Client: The target is conjugal transfer protein TrbM from Enterobacterales: MKKTAIAAALLCLTATTMPAMADDNVDSGDPCTVFLCMAGKVMGESPSECNGAVKKFFSINAFKKKHRFNPGKTFDMRQEFLGQCASADPATVSKILSKFGKIRG

The starting nanobody, numbered sequentially along its chain, is: EVQLVESGGGLVQPGRSLTLSCAASGSTYVADKMGWYRQAPGKQRELVAAIQLGSTDYADSVKGRFTISRDNAKNSIYLQMNSLRPEDTALYYCARTKFGRPDFVYWGQGTQVTVSS

In silico complex, binder last:
Amino acid sequence: MKKTAIAAALLCLTATTMPAMADDNVDSGDPCTVFLCMAGKVMGESPSECNGAVKKFFSINAFKKKHRFNPGKTFDMRQEFLGQCASADPATVSKILSKFGKIRG
Amino acid sequence: EVQLVESGGGLVQPGRSLTLSCAASGSTYVADKMGWYRQAPGKQRELVAAIQLGSTDYADSVKGRFTISRDNAKNSIYLQMNSLRPEDTALYYCARTKFGRPDFVYWGQGTQVTVSS
């Protein structure tokens, strides 16, 4: 336990000191970051900091047999993903999914 | 950068109402969280109310008396303070998060609210 924690801490320190990682970078895979970026997009704001998170949301696509797009299951999978953010407002999640939940990415 | 300017503070009698305003300018994002904090003399700064994307949160001591609201077109939030009590006396600060971060990093200079008979 202590040796794995030390190794994890060292890896975290080296990652945080890399010049390619800016302080203002967002975690584009984090469900709460995706929620906030998609909420802003519903409201007409899509800053460049959100490009990765928007791509993450639209990367969630489901398909039927013969690789046909499945909009209903896509909606469900996007709903499940946003639901991983405990602080996400359900009314706002509903607005995001109403507008973007069935659109093939 | 983001700048926050509070207004609407003053001296009022107990039971009266005040509306505080906070205008934001600079590199703001519609999904930023905004809030009101207050600090009475000799006390720690405490959260009063917060709003993000229409979702609101209140300190227990102000629930039912205070209402936070947001006007995205004016890039402003408001705090409607009803049924004011002497214990509401404090310097009230507007605060705002930076995009993608959970903590409040931008703060105004504060507006004084004094409730006394």
């Amino acid at each position: 336990m202590k040796k794995t924690a030390i190794a994890a801490a060292l890896l975290c320190l080296t990652a945080t000191t890399m010049p390619a990682m800016a302080d203002d970078n967002v975690d584009s895979g984090d469900p709460c970051t995706v929620f906030l970026c998609m909420a802003g997009k519903v409201m007409g704001e899509s800053p460049s900091e959100c490009n990765g998170a928007v791509k993450k949301f639209f990367s969630i696509n489901a398909f039927k047999k013969k690789h046909r797009f499945n909009p209903g299951k896509t909606f469900d999978m996007r709903q499940e993903f946003l639901g991983q953010c405990a602080s996400a407002d359900p009314a706002t999640v509903s607005k995001i999914l109403s507008k973007f939940g069935k659109i093939r990415g | 950068e983001v700048q926050l300017v509070e207004s609407g503070g003053g001296l009022v009698q107990p039971g009266r109402s005040l509306t505080l305003s906070c205008a934001a300018s600079g590199s703001t994002y519609v999904a930023d969280k905004m809030g009101w904090y207050r600090q009475a003399p000799g006390k720690q700064r405490e959260l009063v109310a917060a709003i993000q994307l229409g979702s609101t949160d209140y300190a227990d001591s102000v629930k039912g008396r205070f209402t936070i609201s947001r006007d995205n077109a004016k890039n402003s939030i408001y705090l409607q303070m009803n049924s004011l009590r002497p214990e509401d006396t404090a310097l009230y600060y507007c605060a705002r998060t930076k995009f993608g971060r959970p903590d409040f990093v931008y703060w105004g200079q504060g507006t004084q609210v004094t409730v006394s008979s």

Consultant: The structures and binding outcomes here are all predictions, with no measurements behind them.

Client: Does Phe99Leu, in the binder's CDR3, favour binding or disfavour it?

Consultant: It favours predicted binding, and this design becomes the template. Phenylalanine lies against target Val26, Cys37, Glu49 and Cys50, while leucine keeps only the cysteines. Binder Arg101 loses its salt bridge to target Asp24, but binder Tyr29 gains packing against target Leu36 and a hydrogen bond to the Gly40 backbone. The smaller side chain may let CDR1 settle closer.

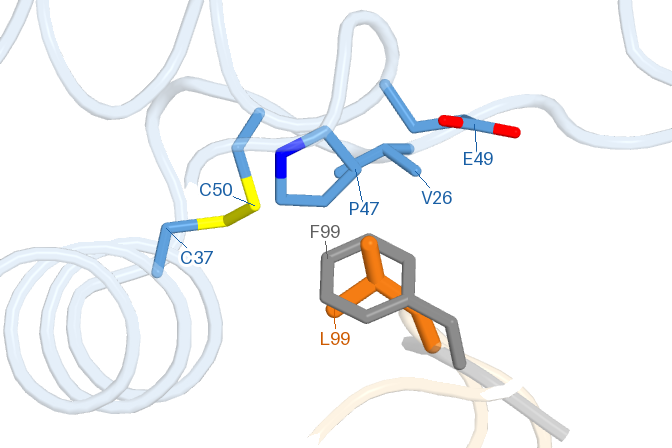
Phe99Leu, with the old side chain gray, the new one orange, and target Val26, Cys37, Glu49 and Cys50 blue. Dashes in these pictures mark polar contacts in a single prediction; some don't hold up in repeat predictions, and the text doesn't count them.

Client: Is Ala31Tyr in CDR1, together with Leu99Phe, neutral for binding?

Consultant: No, it's predicted to be very detrimental. In the template, Ala31 touches target Leu36 and Leu99 the cysteines; this design has no reliable placement. It differs from the starting nanobody only at 31, suggesting that tyrosine is too bulky there.

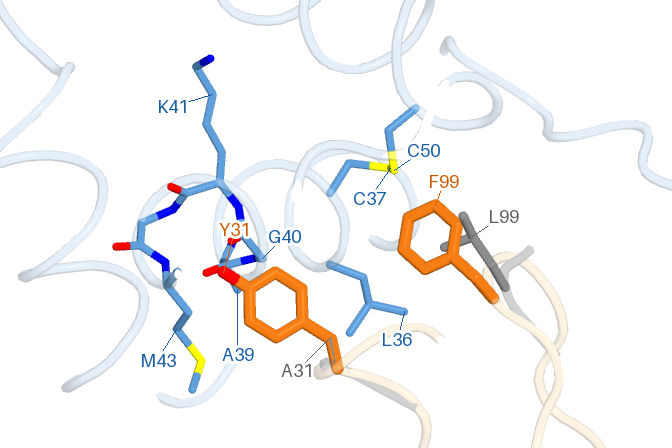
Ala31Tyr and Leu99Phe overlaid on the template's pose, near target Leu36, Cys37 and Cys50.

Client: Is binding lost with Ala31Gly plus Leu99His?

Consultant: Yes, expected binding declines sharply, with no dependable pose. Glycine removes the methyl that meets target Leu36, and histidine brings polarity to the target's cysteines. Either could be responsible.

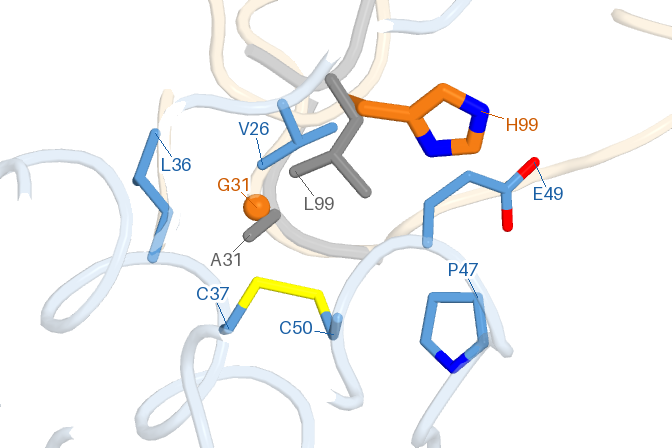
Ala31Gly and Leu99His overlaid on the template's pose, near target Leu36, Cys37 and Cys50.

Client: Does Tyr29Met, in CDR1, help binding or hinder it?

Consultant: It hinders modelled binding. Tyrosine contacts target Leu36, Gly40, Glu45 and Pro47 and makes hydrogen bonds to the backbone; methionine reaches only Pro47 and Cys50. The pose shifts, and binder Leu53 leaves target Phe35 and Ala39 for Thr92. A flexible chain probably anchors the loop less well than a ring.

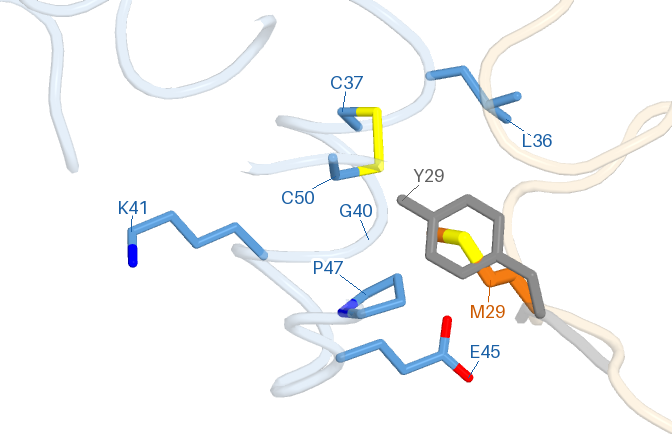
Tyr29Met beside target Leu36, Gly40, Pro47 and Cys50.

Client: Is Gly100Leu, in CDR3, a neutral change?

Consultant: No, it's computed to be highly damaging. Gly100 has no lasting target contact, and the leucine design cannot be placed with confidence, so contacts don't explain this. The loop may need glycine's small size or backbone freedom.

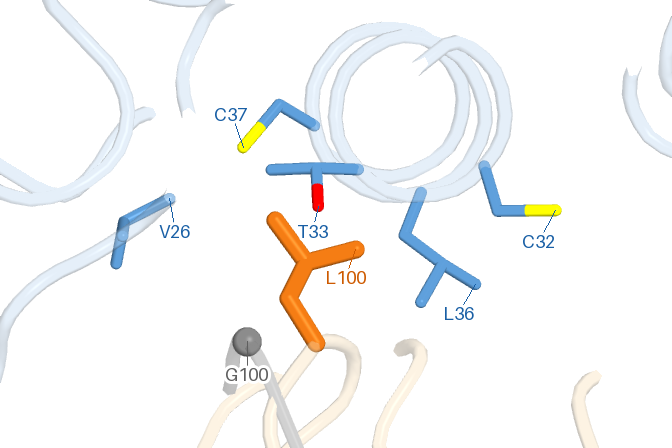
Gly100Leu overlaid on the template's pose, near target Val26, Thr33 and Leu36.

Client: Is binding lost with Tyr29Phe?

Consultant: No, a large gain is predicted, making this the new template. Removing the hydroxyl gives up hydrogen bonds to the backbone of target Leu36, Cys37 and Gly40, yet the ring keeps its packing and extends it to Cys37 and Cys50. Those bonds perhaps fail to repay the cost of burying a polar group in a largely nonpolar site.

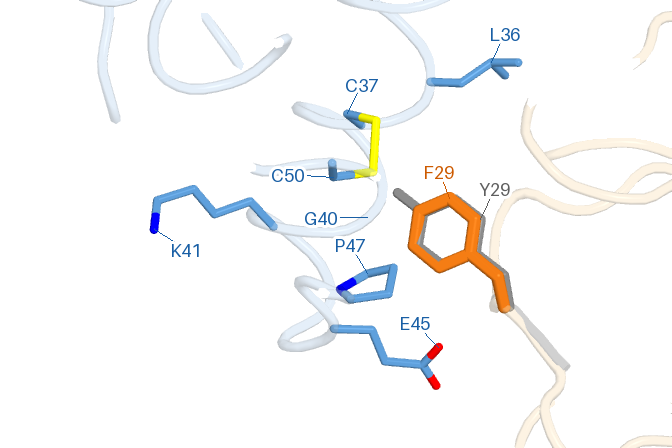
Tyr29Phe among target Leu36, Cys37, Gly40, Pro47 and Cys50.

Client: Does Leu53Ile, in CDR2, favour binding or disfavour it?

Consultant: It's predicted to disfavour it. Leucine rests on target Phe35 and Ala39; isoleucine keeps Ala39 but trades Phe35 for Met43 and Thr92. Both are hydrophobic, so shape probably matters, with branching nearer the backbone suiting this helix less well.

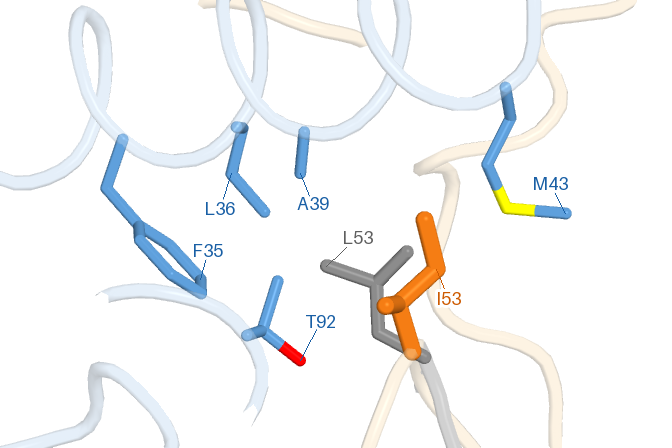
Leu53Ile beside target Phe35, Ala39, Met43 and Thr92.

Client: Is Leu99Met neutral as far as binding goes?

Consultant: No, it's detrimental in the prediction. In the current template, Leu99 meets target Val26, Cys37 and Glu49, whereas methionine meets Glu49 and Cys50. Losing the nonpolar contacts with Val26 and Cys37 may be the cost.

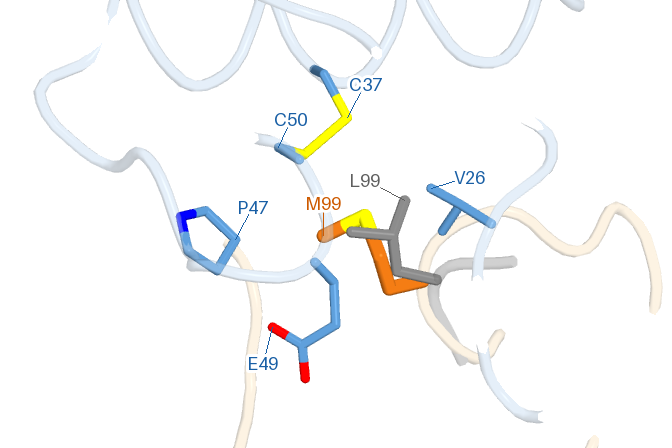
Leu99Met beside target Val26, Cys37, Glu49 and Cys50.

Client: Is binding lost with Ala31Phe and Leu99Tyr together?

Consultant: Yes, modelled binding falls steeply, and the nanobody sits differently. Residue 31 leaves target Leu36 for Val26, Thr33, Cys37 and Glu49, largely the patch that binder Leu99 occupies in the template. Tyr99 retains target Val26 and hydrogen-bonds to Thr33. The rings may not fit the original arrangement, though their effects can't be separated.

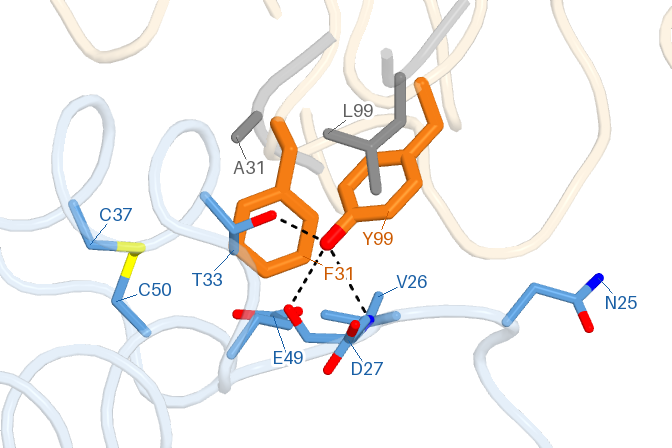
Ala31Phe and Leu99Tyr near target Val26, Thr33, Cys37 and Glu49, with the template overlaid on the new pose.

Client: Does Val30Ala, in CDR1, work for binding or against it?

Consultant: Strongly against it, by prediction. The backbone hydrogen bond to target Glu45 and the contact with Met43 survive, but packing against Glu45 disappears. Valine's methyl groups seem to fill space that alanine leaves empty.

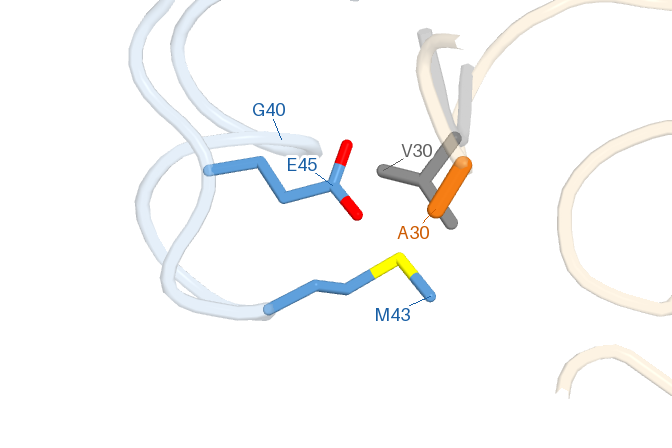
Val30Ala beside target Gly40, Met43 and Glu45.

Client: Is Ala31Trp on its own a neutral change?

Consultant: No, it's expected to be very harmful. Alanine fits against target Leu36, while tryptophan yields no trustworthy pose. This single change supports the idea that position 31 has little room.

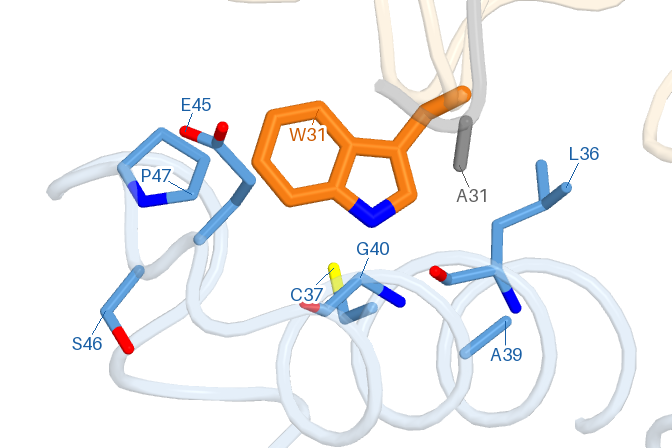
Ala31Trp overlaid on the template's pose, near target Leu36, Ala39 and Gly40.

Client: Is binding lost with Ser55Thr in CDR2 plus Thr97Ser in CDR3?

Consultant: No, predicted binding improves, and both changes join the template. Residue 55 only grazes target Asp89 before and after, and residue 97 makes no consistent target contact in either form. The contacts neither explain the gain nor show which change supplies it.

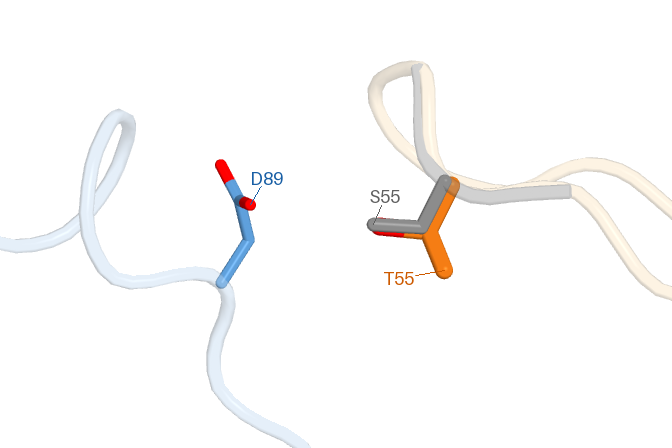
Ser55Thr beside target Asp89.

Client: Does Val30Arg with Gly100Arg favour binding or disfavour it?

Consultant: It heavily disfavours computed binding, and the pose changes. Arg30 forms a salt bridge with target Glu45, but valine's packing against Met43 and Glu45 and its backbone hydrogen bond are gone. Arg100 leans on target Val26, where glycine just brushes Asn25 and Val26. The charge pair apparently cannot make up for the disturbed fit, which either arginine might cause.

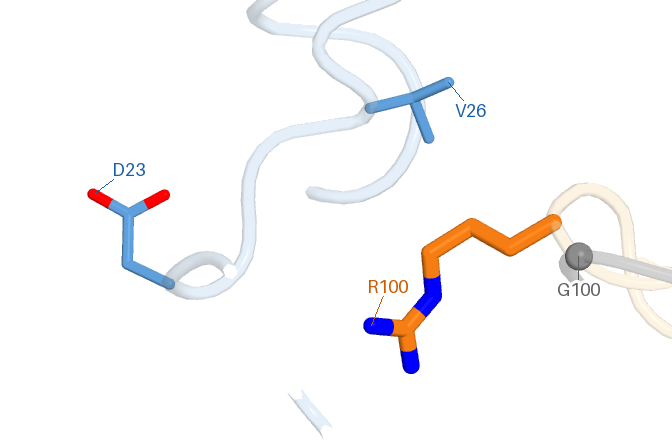
Gly100Arg near target Asp23 and Val26, with the template overlaid on the new pose.

Client: Is Phe29Leu neutral for binding?

Consultant: No, the predicted penalty is large. Phenylalanine spans target Leu36, Cys37, Gly40, Glu45, Pro47 and Cys50; with leucine, the binder's placement is uncertain. Taken with methionine's result, this suggests that the site needs a broad, flat ring as well as hydrophobicity.

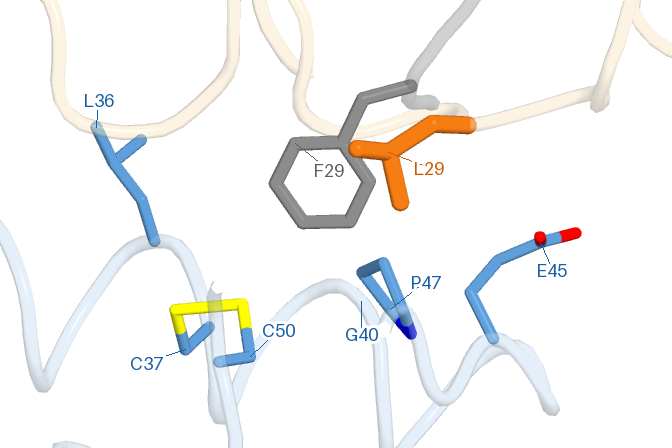
Phe29Leu with target Leu36, Cys37, Pro47 and Cys50.

Client: Is binding lost with Val30Leu?

Consultant: Yes, expected binding declines. Leucine keeps valine's contacts with target Met43 and Glu45, including the backbone hydrogen bond, so these offer no explanation. Valine's compact branching may simply suit the loop better.

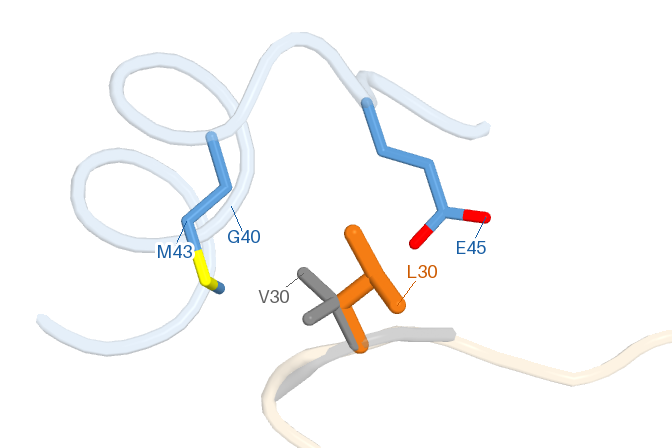
Val30Leu beside target Gly40, Met43 and Glu45.

Client: Does Thr55Tyr help binding or hinder it?

Consultant: It's predicted to hinder it. Threonine hardly reaches target Asp89, whereas tyrosine lies against it and forms a hydrogen bond. The added contacts don't account for the decline, though displacing water from a charged loop residue can be costly.

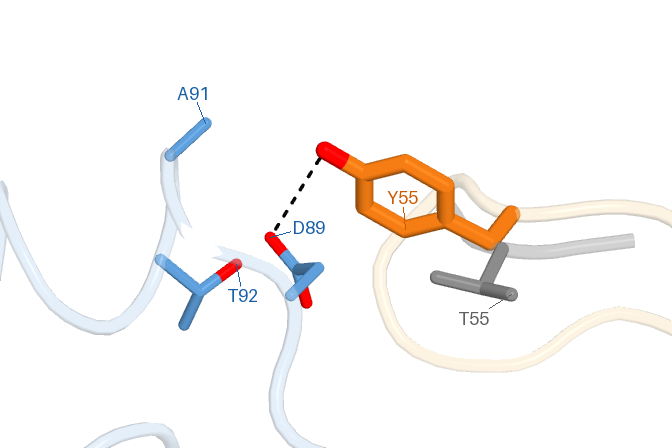
Thr55Tyr beside target Asp89, Ala91 and Thr92.

Client: Which design comes out best overall?

Consultant: The one carrying Tyr29Phe, Ser55Thr, Thr97Ser and Phe99Leu. It has a confidently modelled interface and is predicted to bind far better than the starting nanobody: EVQLVESGGGLVQPGRSLTLSCAASGSTFVADKMGWYRQAPGKQRELVAAIQLGTTDYADSVKGRFTISRDNAKNSIYLQMNSLRPEDTALYYCARSKLGRPDFVYWGQGTQVTVSS

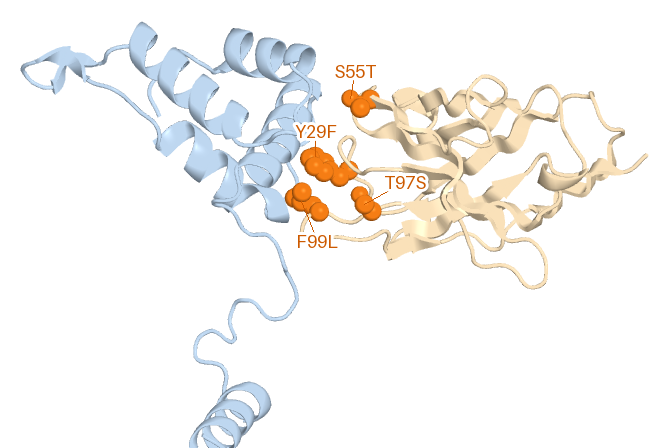
The whole final complex, with the target pale blue, the binder pale orange, and side chains that differ from the start as orange spheres.

Client: What does this target want from a binder?

Consultant: The predictions favour closely fitted nonpolar side chains. Binder position 29 does best with phenylalanine, lying between the target's Leu36 to Gly40 helical stretch and Pro47. Valine suits position 30, against target Met43 and Glu45, with its backbone hydrogen-bonded to Glu45. A small alanine suits 31, beside target Leu36. Leucine is preferred at 53, on target Phe35 and Ala39, and at 99, on target Val26, Leu36, Cys37 and Glu49.

They also favour keeping binder Gly100, and Thr55 with Ser97 as a pair. They argue against losing the ring or restoring the hydroxyl at 29, resizing 30, adding bulk at 31 or 100, placing tyrosine at 55, and trading snug packing for a salt bridge.